Client: The target is an archaeal peptidyl-tRNA hydrolase.

Target sequence: MQQETEKSYKQCIVIRADLKLTKGKAAVQAAHASILSYELAPIEDRERWKQQGQKKVVLKVYSLEELKKLRDAAEKLGLPCAIVEDAGLTEVPPGTVTALGIGPASAEEIDKVTGHLKLL

Starting minibinder sequence: GAVLSPRERRVVAHLAEILRRYGYLLSEDVQERVAVGFLKRNGFSRRAAIREARRILRELRRAAQ

Consultant: All structures and binding effects here are computed predictions, not measurements.

Client: What does Val34Ala do to the binder?

Consultant: Predicted binding is greatly reduced. Val34, in the binder's second helix, rests against the target's Leu40 and Ala82. With alanine, the binder has no reliable placement on the target. Removing two methyl groups may cost more hydrophobic contact than this starting interface can spare.

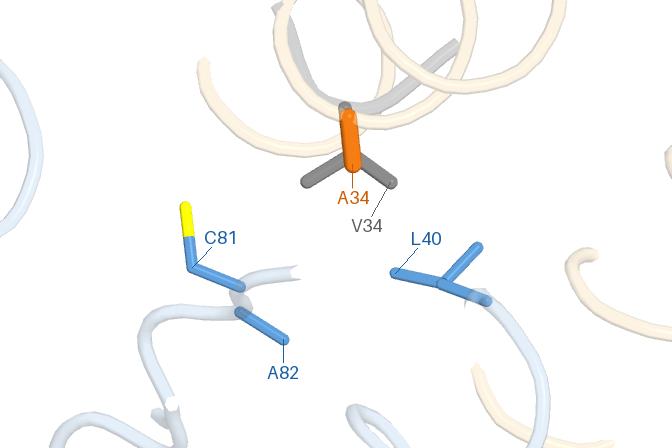
Binder mutation Val34Ala, with the old side chain gray, the new one orange, and target residues Leu40, Cys81 and Ala82 blue. Only one of the repeated predictions is pictured each time, with dashes for its possible hydrogen bonds; the text goes by what most predictions agree on, which may be fewer bonds.

Client: How does the starting design take Ile18Pro + Leu25Lys?

Consultant: The calculation strongly disfavors it, leaving its position uncertain. Both sites are in the first helix: Ile18 touches target Glu39 and Leu40, while Leu25 meets target His32 and Val84. Proline could break the helix, and lysine brings charge to a partly nonpolar site, so either could be responsible.

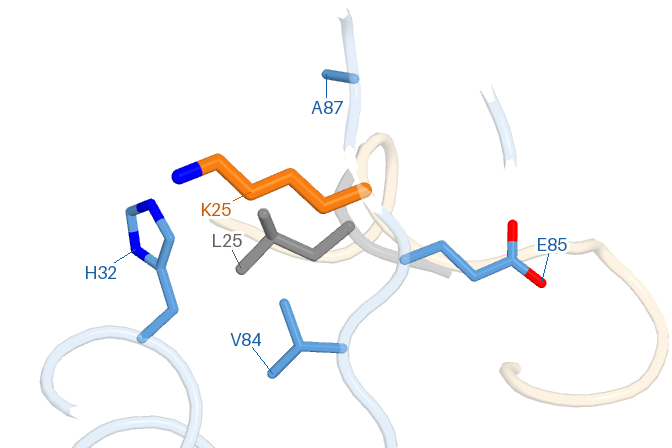
Binder mutation Leu25Lys beside target His32, Val84, Glu85 and Ala87.

Client: And Tyr24Ile + Val34Tyr?

Consultant: Predicted binding falls sharply, and no dependable complex emerges. The binder's Tyr24, in the first helix, normally leans on target Ala87. Isoleucine may not reach as far, while a tyrosine at 34 may crowd target Leu40 and Ala82. The two effects cannot be separated.

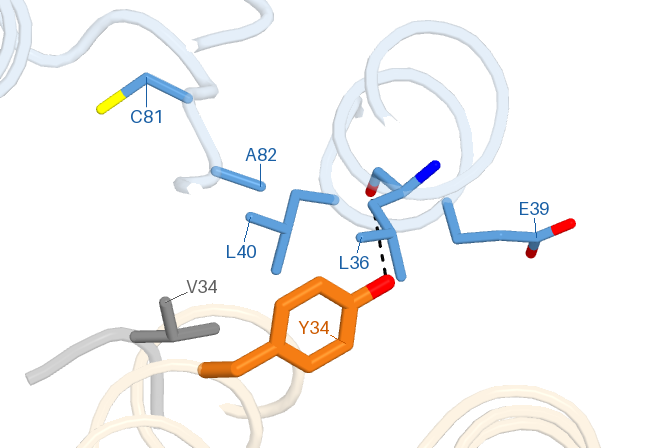
Binder mutation Val34Tyr among target Leu36, Glu39, Leu40, Cys81 and Ala82.

Client: What about Arg33Tyr alone?

Consultant: It is heavily disfavored by the calculation. Arg33, in the binder's second helix, forms salt bridges with target Asp72 and Glu75, despite the target's positive Arg71 nearby. Neutral tyrosine cannot make those bridges, which plausibly explains why this design finds no convincing position.

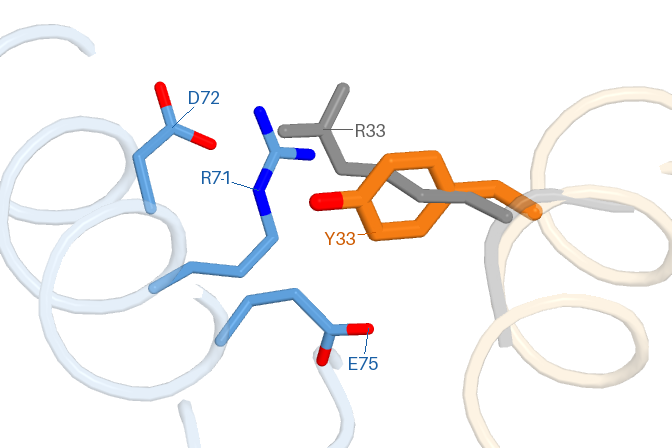
Binder mutation Arg33Tyr facing target Arg71, Asp72 and Glu75.

Client: What happens with Leu25Glu + Arg41Lys?

Consultant: Predicted binding is much reduced, with no trustworthy bound arrangement. Glutamate would put a charge near the target's nonpolar Val84 and acidic Glu85. In the binder's second helix, Arg41 lies along the target loop of Gly78, Leu79 and Pro80; lysine keeps its charge but lacks its broad, flat tip. Either change might hurt.

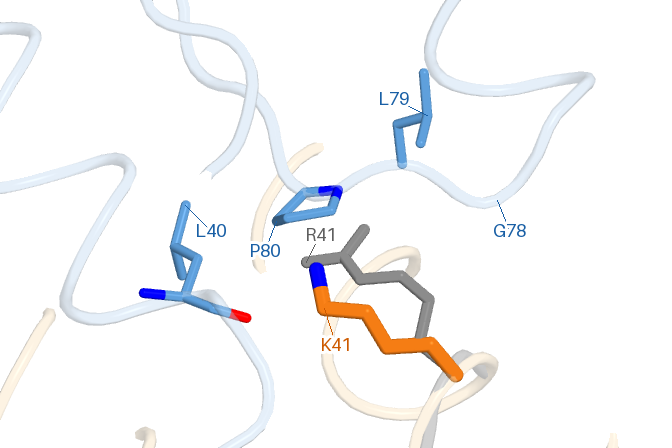
Binder mutation Arg41Lys, laid onto the earlier design's pose, near target Leu40, Gly78, Leu79 and Pro80.

Client: How does Tyr22Ala + Phe38Leu fare?

Consultant: The calculation disfavors it by a wide margin and cannot place it reliably. The binder's Tyr22, in the first helix, covers target Ile35, Leu36 and Glu39, and its Phe38, in the second, touches target Leu40. Shrinking both aromatic residues probably strips too much surface from this target helix.

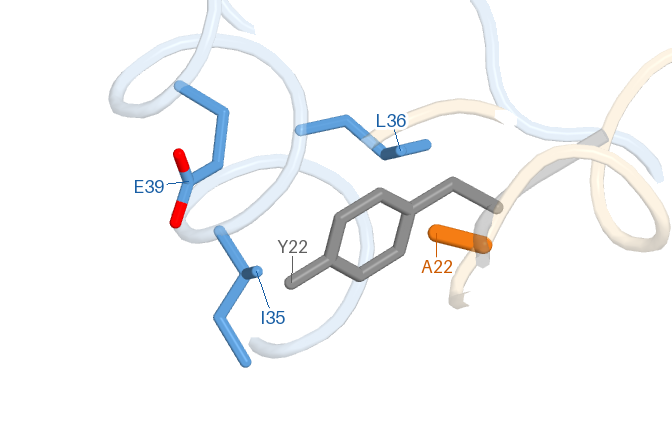
Binder mutation Tyr22Ala opposite target Ile35, Leu36 and Glu39.

Client: And Tyr24Lys + Ser27Leu?

Consultant: Predicted binding drops steeply, and the new contacts are uncertain. Ser27, in the loop between the binder's helices, hydrogen-bonds to target Glu85 through both backbone and side chain. Leucine has no hydroxyl to offer, and lysine replaces the ring beside target Ala87 with a flexible, charged chain. Either or both may matter.

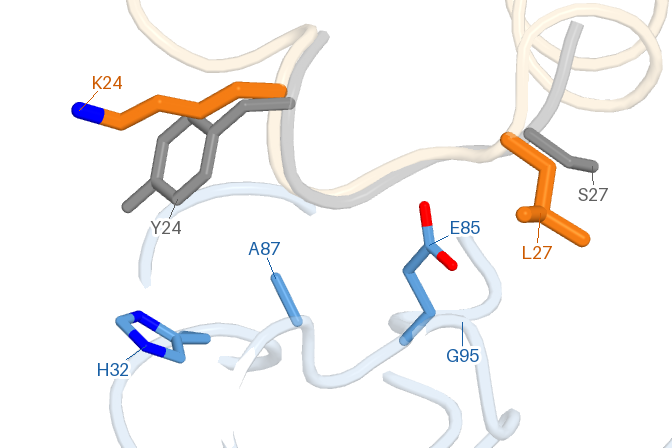
Binder mutations Tyr24Lys + Ser27Leu with target His32, Glu85, Ala87 and Gly95.

Client: What does Tyr22Met + Leu25Met give?

Consultant: It is strongly disfavored by the calculation, so the starting design remains the running best. Methionine is nonpolar, but its flexible chain may fit less well than tyrosine against target Ile35 and Leu36, or than leucine against target His32 and Val84. Without a well-defined complex, that is conjecture.

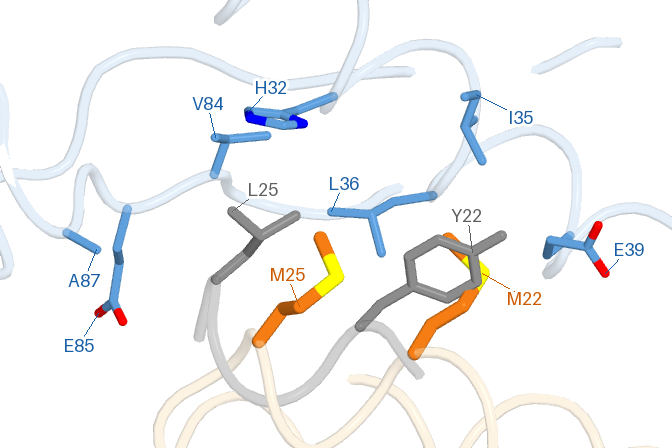
Binder mutations Tyr22Met + Leu25Met near target His32, Ile35, Leu36, Glu39 and Val84.

Client: What about Tyr22His + Leu26Met?

Consultant: Predicted binding is greatly improved, and this becomes the running best. The smaller His22 keeps contact with target Leu36 but gives up Ile35 and Glu39. Met26, in the binder's loop, touches target Leu36 just as leucine did. These contacts do not explain the gain. The pair may settle more comfortably around that leucine, but neither mutation can be credited alone.

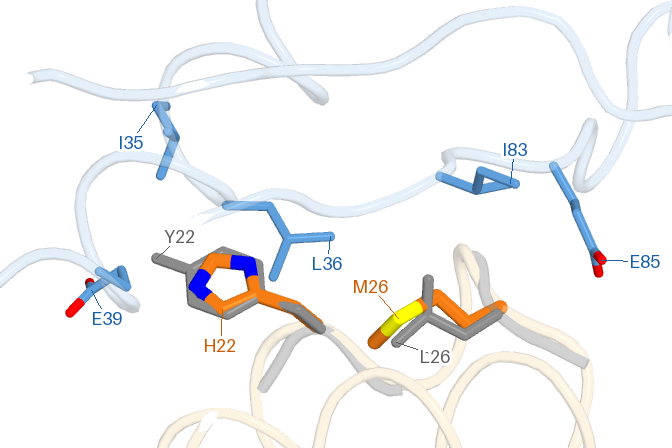
Binder mutations Tyr22His + Leu26Met with target Ile35, Leu36, Glu39, Ile83 and Glu85.

Client: With those two carried forward, what does Val34Ala do?

Consultant: Predicted binding is essentially unchanged, and valine stays. Where valine sat against target Leu40 and Ala82, alanine only grazes Leu40 and Cys81. Binder Ile18 also loses target Leu40, and binder Arg33 stops resting against target Glu75. Since the same mutation was so costly earlier, the revised interface seems better able to absorb a small loss of packing.

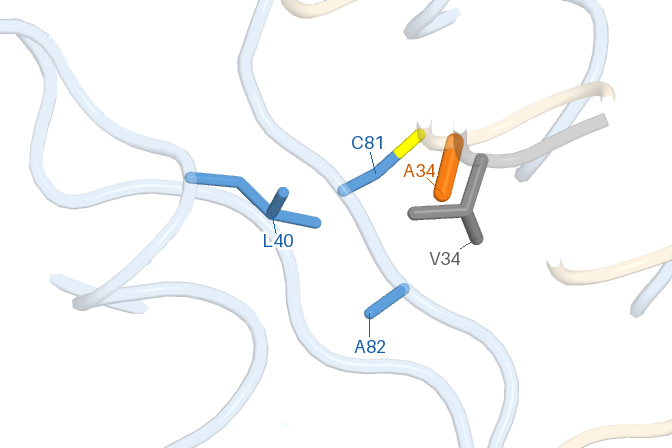
Binder mutation Val34Ala beside target Leu40, Cys81 and Ala82.

Client: How does Val30Thr compare with the running best?

Consultant: It is favored by the calculation and carried forward. At this site in the second helix, threonine lies against Ile83 on a target strand, as valine did. Elsewhere, the binder loses Ser27's side-chain hydrogen bond to target Glu85 and Arg41's contact with target Leu79. A similar shape with a hydroxyl may suit the spot, but the contacts give no clear reason.

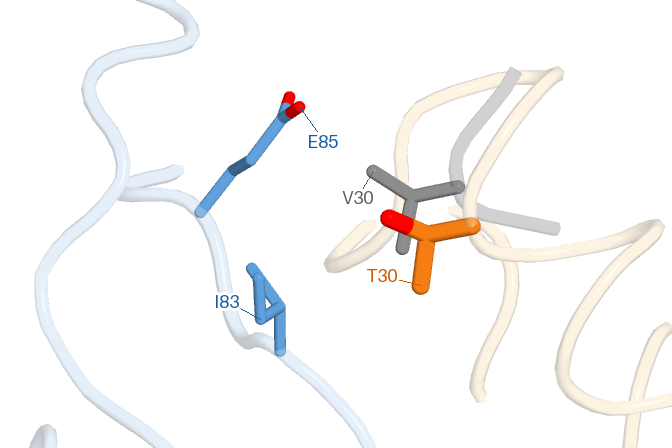
Binder mutation Val30Thr next to target Ile83 and Glu85.

Client: What comes of adding Leu25Asp + Arg41Lys?

Consultant: A large reduction in predicted binding. Asp25 keeps leucine's contacts, including the backbone hydrogen bond with target Glu85, and adds a hydrogen bond to target His32. In the running best, Arg41 bonds to the backbone of target Leu40 and rests on Pro80, whereas lysine merely brushes that region. Binder Val34 also loses target Ala82, although binder Arg21 gains a salt bridge to target Glu39. The cost of shielding aspartate from water, or of losing arginine's grip, may outweigh the new bonds.

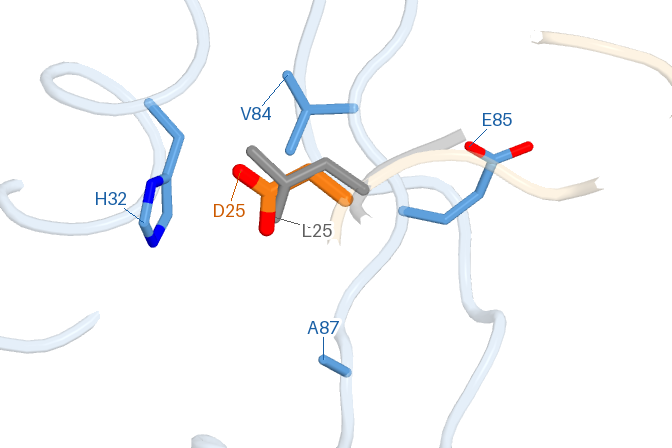
Binder mutation Leu25Asp with target His32, Val84, Glu85 and Ala87.

Client: And Ile18Met + Thr30Ile?

Consultant: The calculation disfavors this design. Both residues keep their partners and reach further, Met18 to target Leu36 and Ile30 to target Glu85. Meanwhile, binder Leu25 trades target Val84 for Leu36. The substitutions may shift the fit, or isoleucine may be a poor neighbor for an acid; extra contacts need not mean a better design.

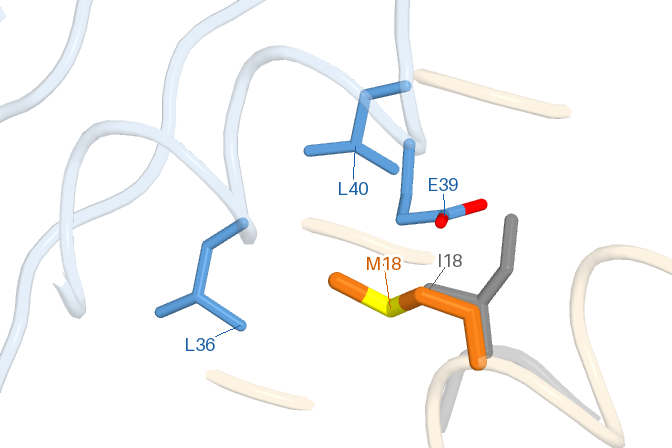
Binder mutation Ile18Met near target Leu36, Glu39 and Leu40.

Client: What is the effect of Lys40Met?

Consultant: Predicted binding stays about the same, and the mutation is not kept. Neither lysine nor methionine at this position in the binder's second helix makes lasting contact with the target, which probably explains the indifference.

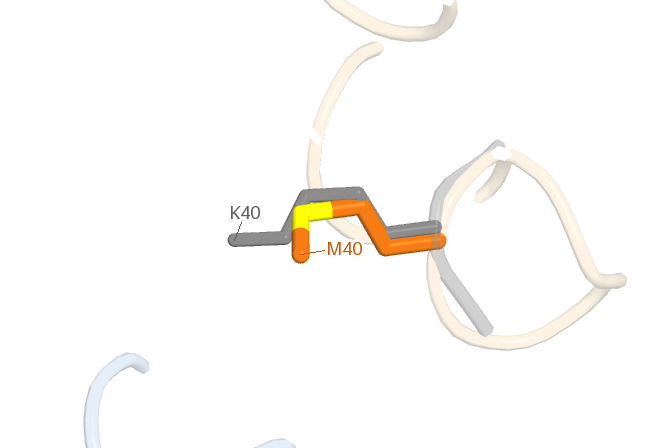
Binder mutation Lys40Met, with no target residue close enough to be drawn.

Client: How about Ser27Asp?

Consultant: The calculation has no real preference, so serine stays. The binder loop's backbone hydrogen bond to target Glu85 gives way to simple contact, with two negative charges now close together. That looks unfavorable, so the contacts do not account for the tolerance; water may screen the charges.

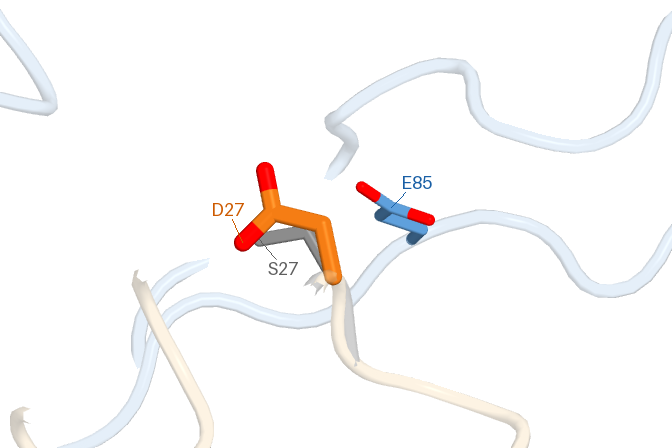
Binder mutation Ser27Asp beside target Glu85.

Client: What does Arg33Asp do?

Consultant: Predicted binding is reduced. The salt bridges to target Asp72 and Glu75 disappear, and the short aspartate scarcely reaches target Arg71. Binder Arg41 also loses its bond to the target backbone. New interactions, including those of binder His14 and Arg21 with target Glu39, apparently fail to compensate. As with tyrosine, this suggests the acidic pair prefers a long, positive partner.

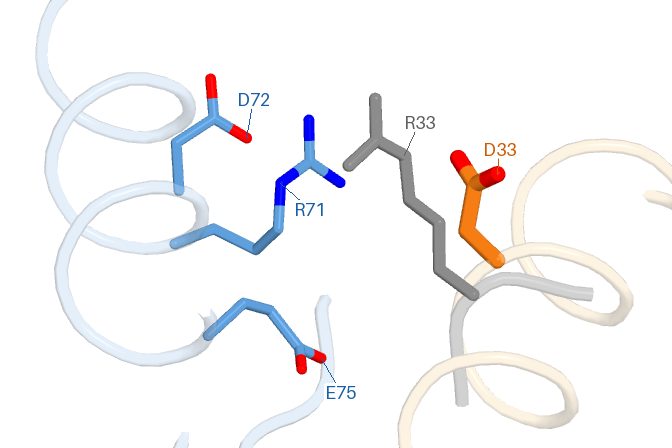
Binder mutation Arg33Asp facing target Arg71, Asp72 and Glu75.

Client: And Arg33Leu + Arg41Met?

Consultant: It is strongly disfavored by the calculation. Leu33 touches target Arg71 and makes a backbone hydrogen bond to it, but has no salt bridges. Met41 retains target Pro80 without the bond to Leu40's backbone. Binder His14, Arg21 and His22 gain polar interactions with target Glu39, yet these seem a poor exchange for the arginines' charged tips.

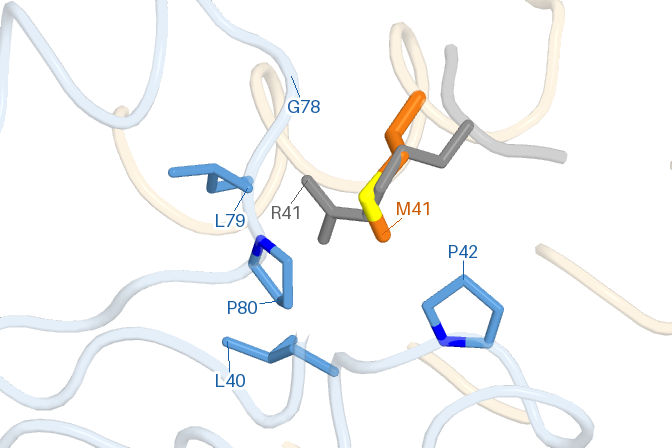
Binder mutation Arg41Met among target Leu40, Pro42, Gly78, Leu79 and Pro80.

Client: Which design is best overall?

Consultant: The one carrying Tyr22His + Leu26Met + Val30Thr. Its predicted binding is greatly improved over the start, and its interface is modeled with confidence.

Final sequence: GAVLSPRERRVVAHLAEILRRHGYLMSEDTQERVAVGFLKRNGFSRRAAIREARRILRELRRAAQ

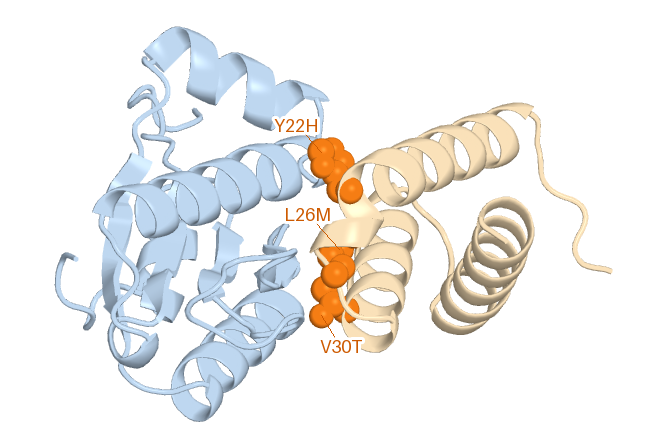
The whole final complex, with the target pale blue, the binder pale orange, and side chains that differ from the start as orange spheres.

Client: What does this target want from a binder?

Consultant: The predictions favor close packing along the target helix bearing Leu36 and Leu40. The binder meets the former with His22 and Met26, favored as a pair, and the latter with nonpolar Ile18, Val34 and Phe38. Valine is the safer choice at 34, since tolerance of alanine depends on the background. Along the target's strand, they favor the binder's small, polar Thr30 against Ile83, and its Leu25 against Val84 with a backbone bond to Glu85. They also favor arginine at binder position 33, bridging to target Asp72 and Glu75, and probably at 41, bonding to the target backbone.

They argue against neutral or acidic replacements at 33 and, less directly, against charge at 25, proline in the first helix, a bulky ring at 34, or shrinking 22 and 38 together. Those latter warnings, like the preference for arginine at 41, rest on paired mutations, so each residue's share is uncertain.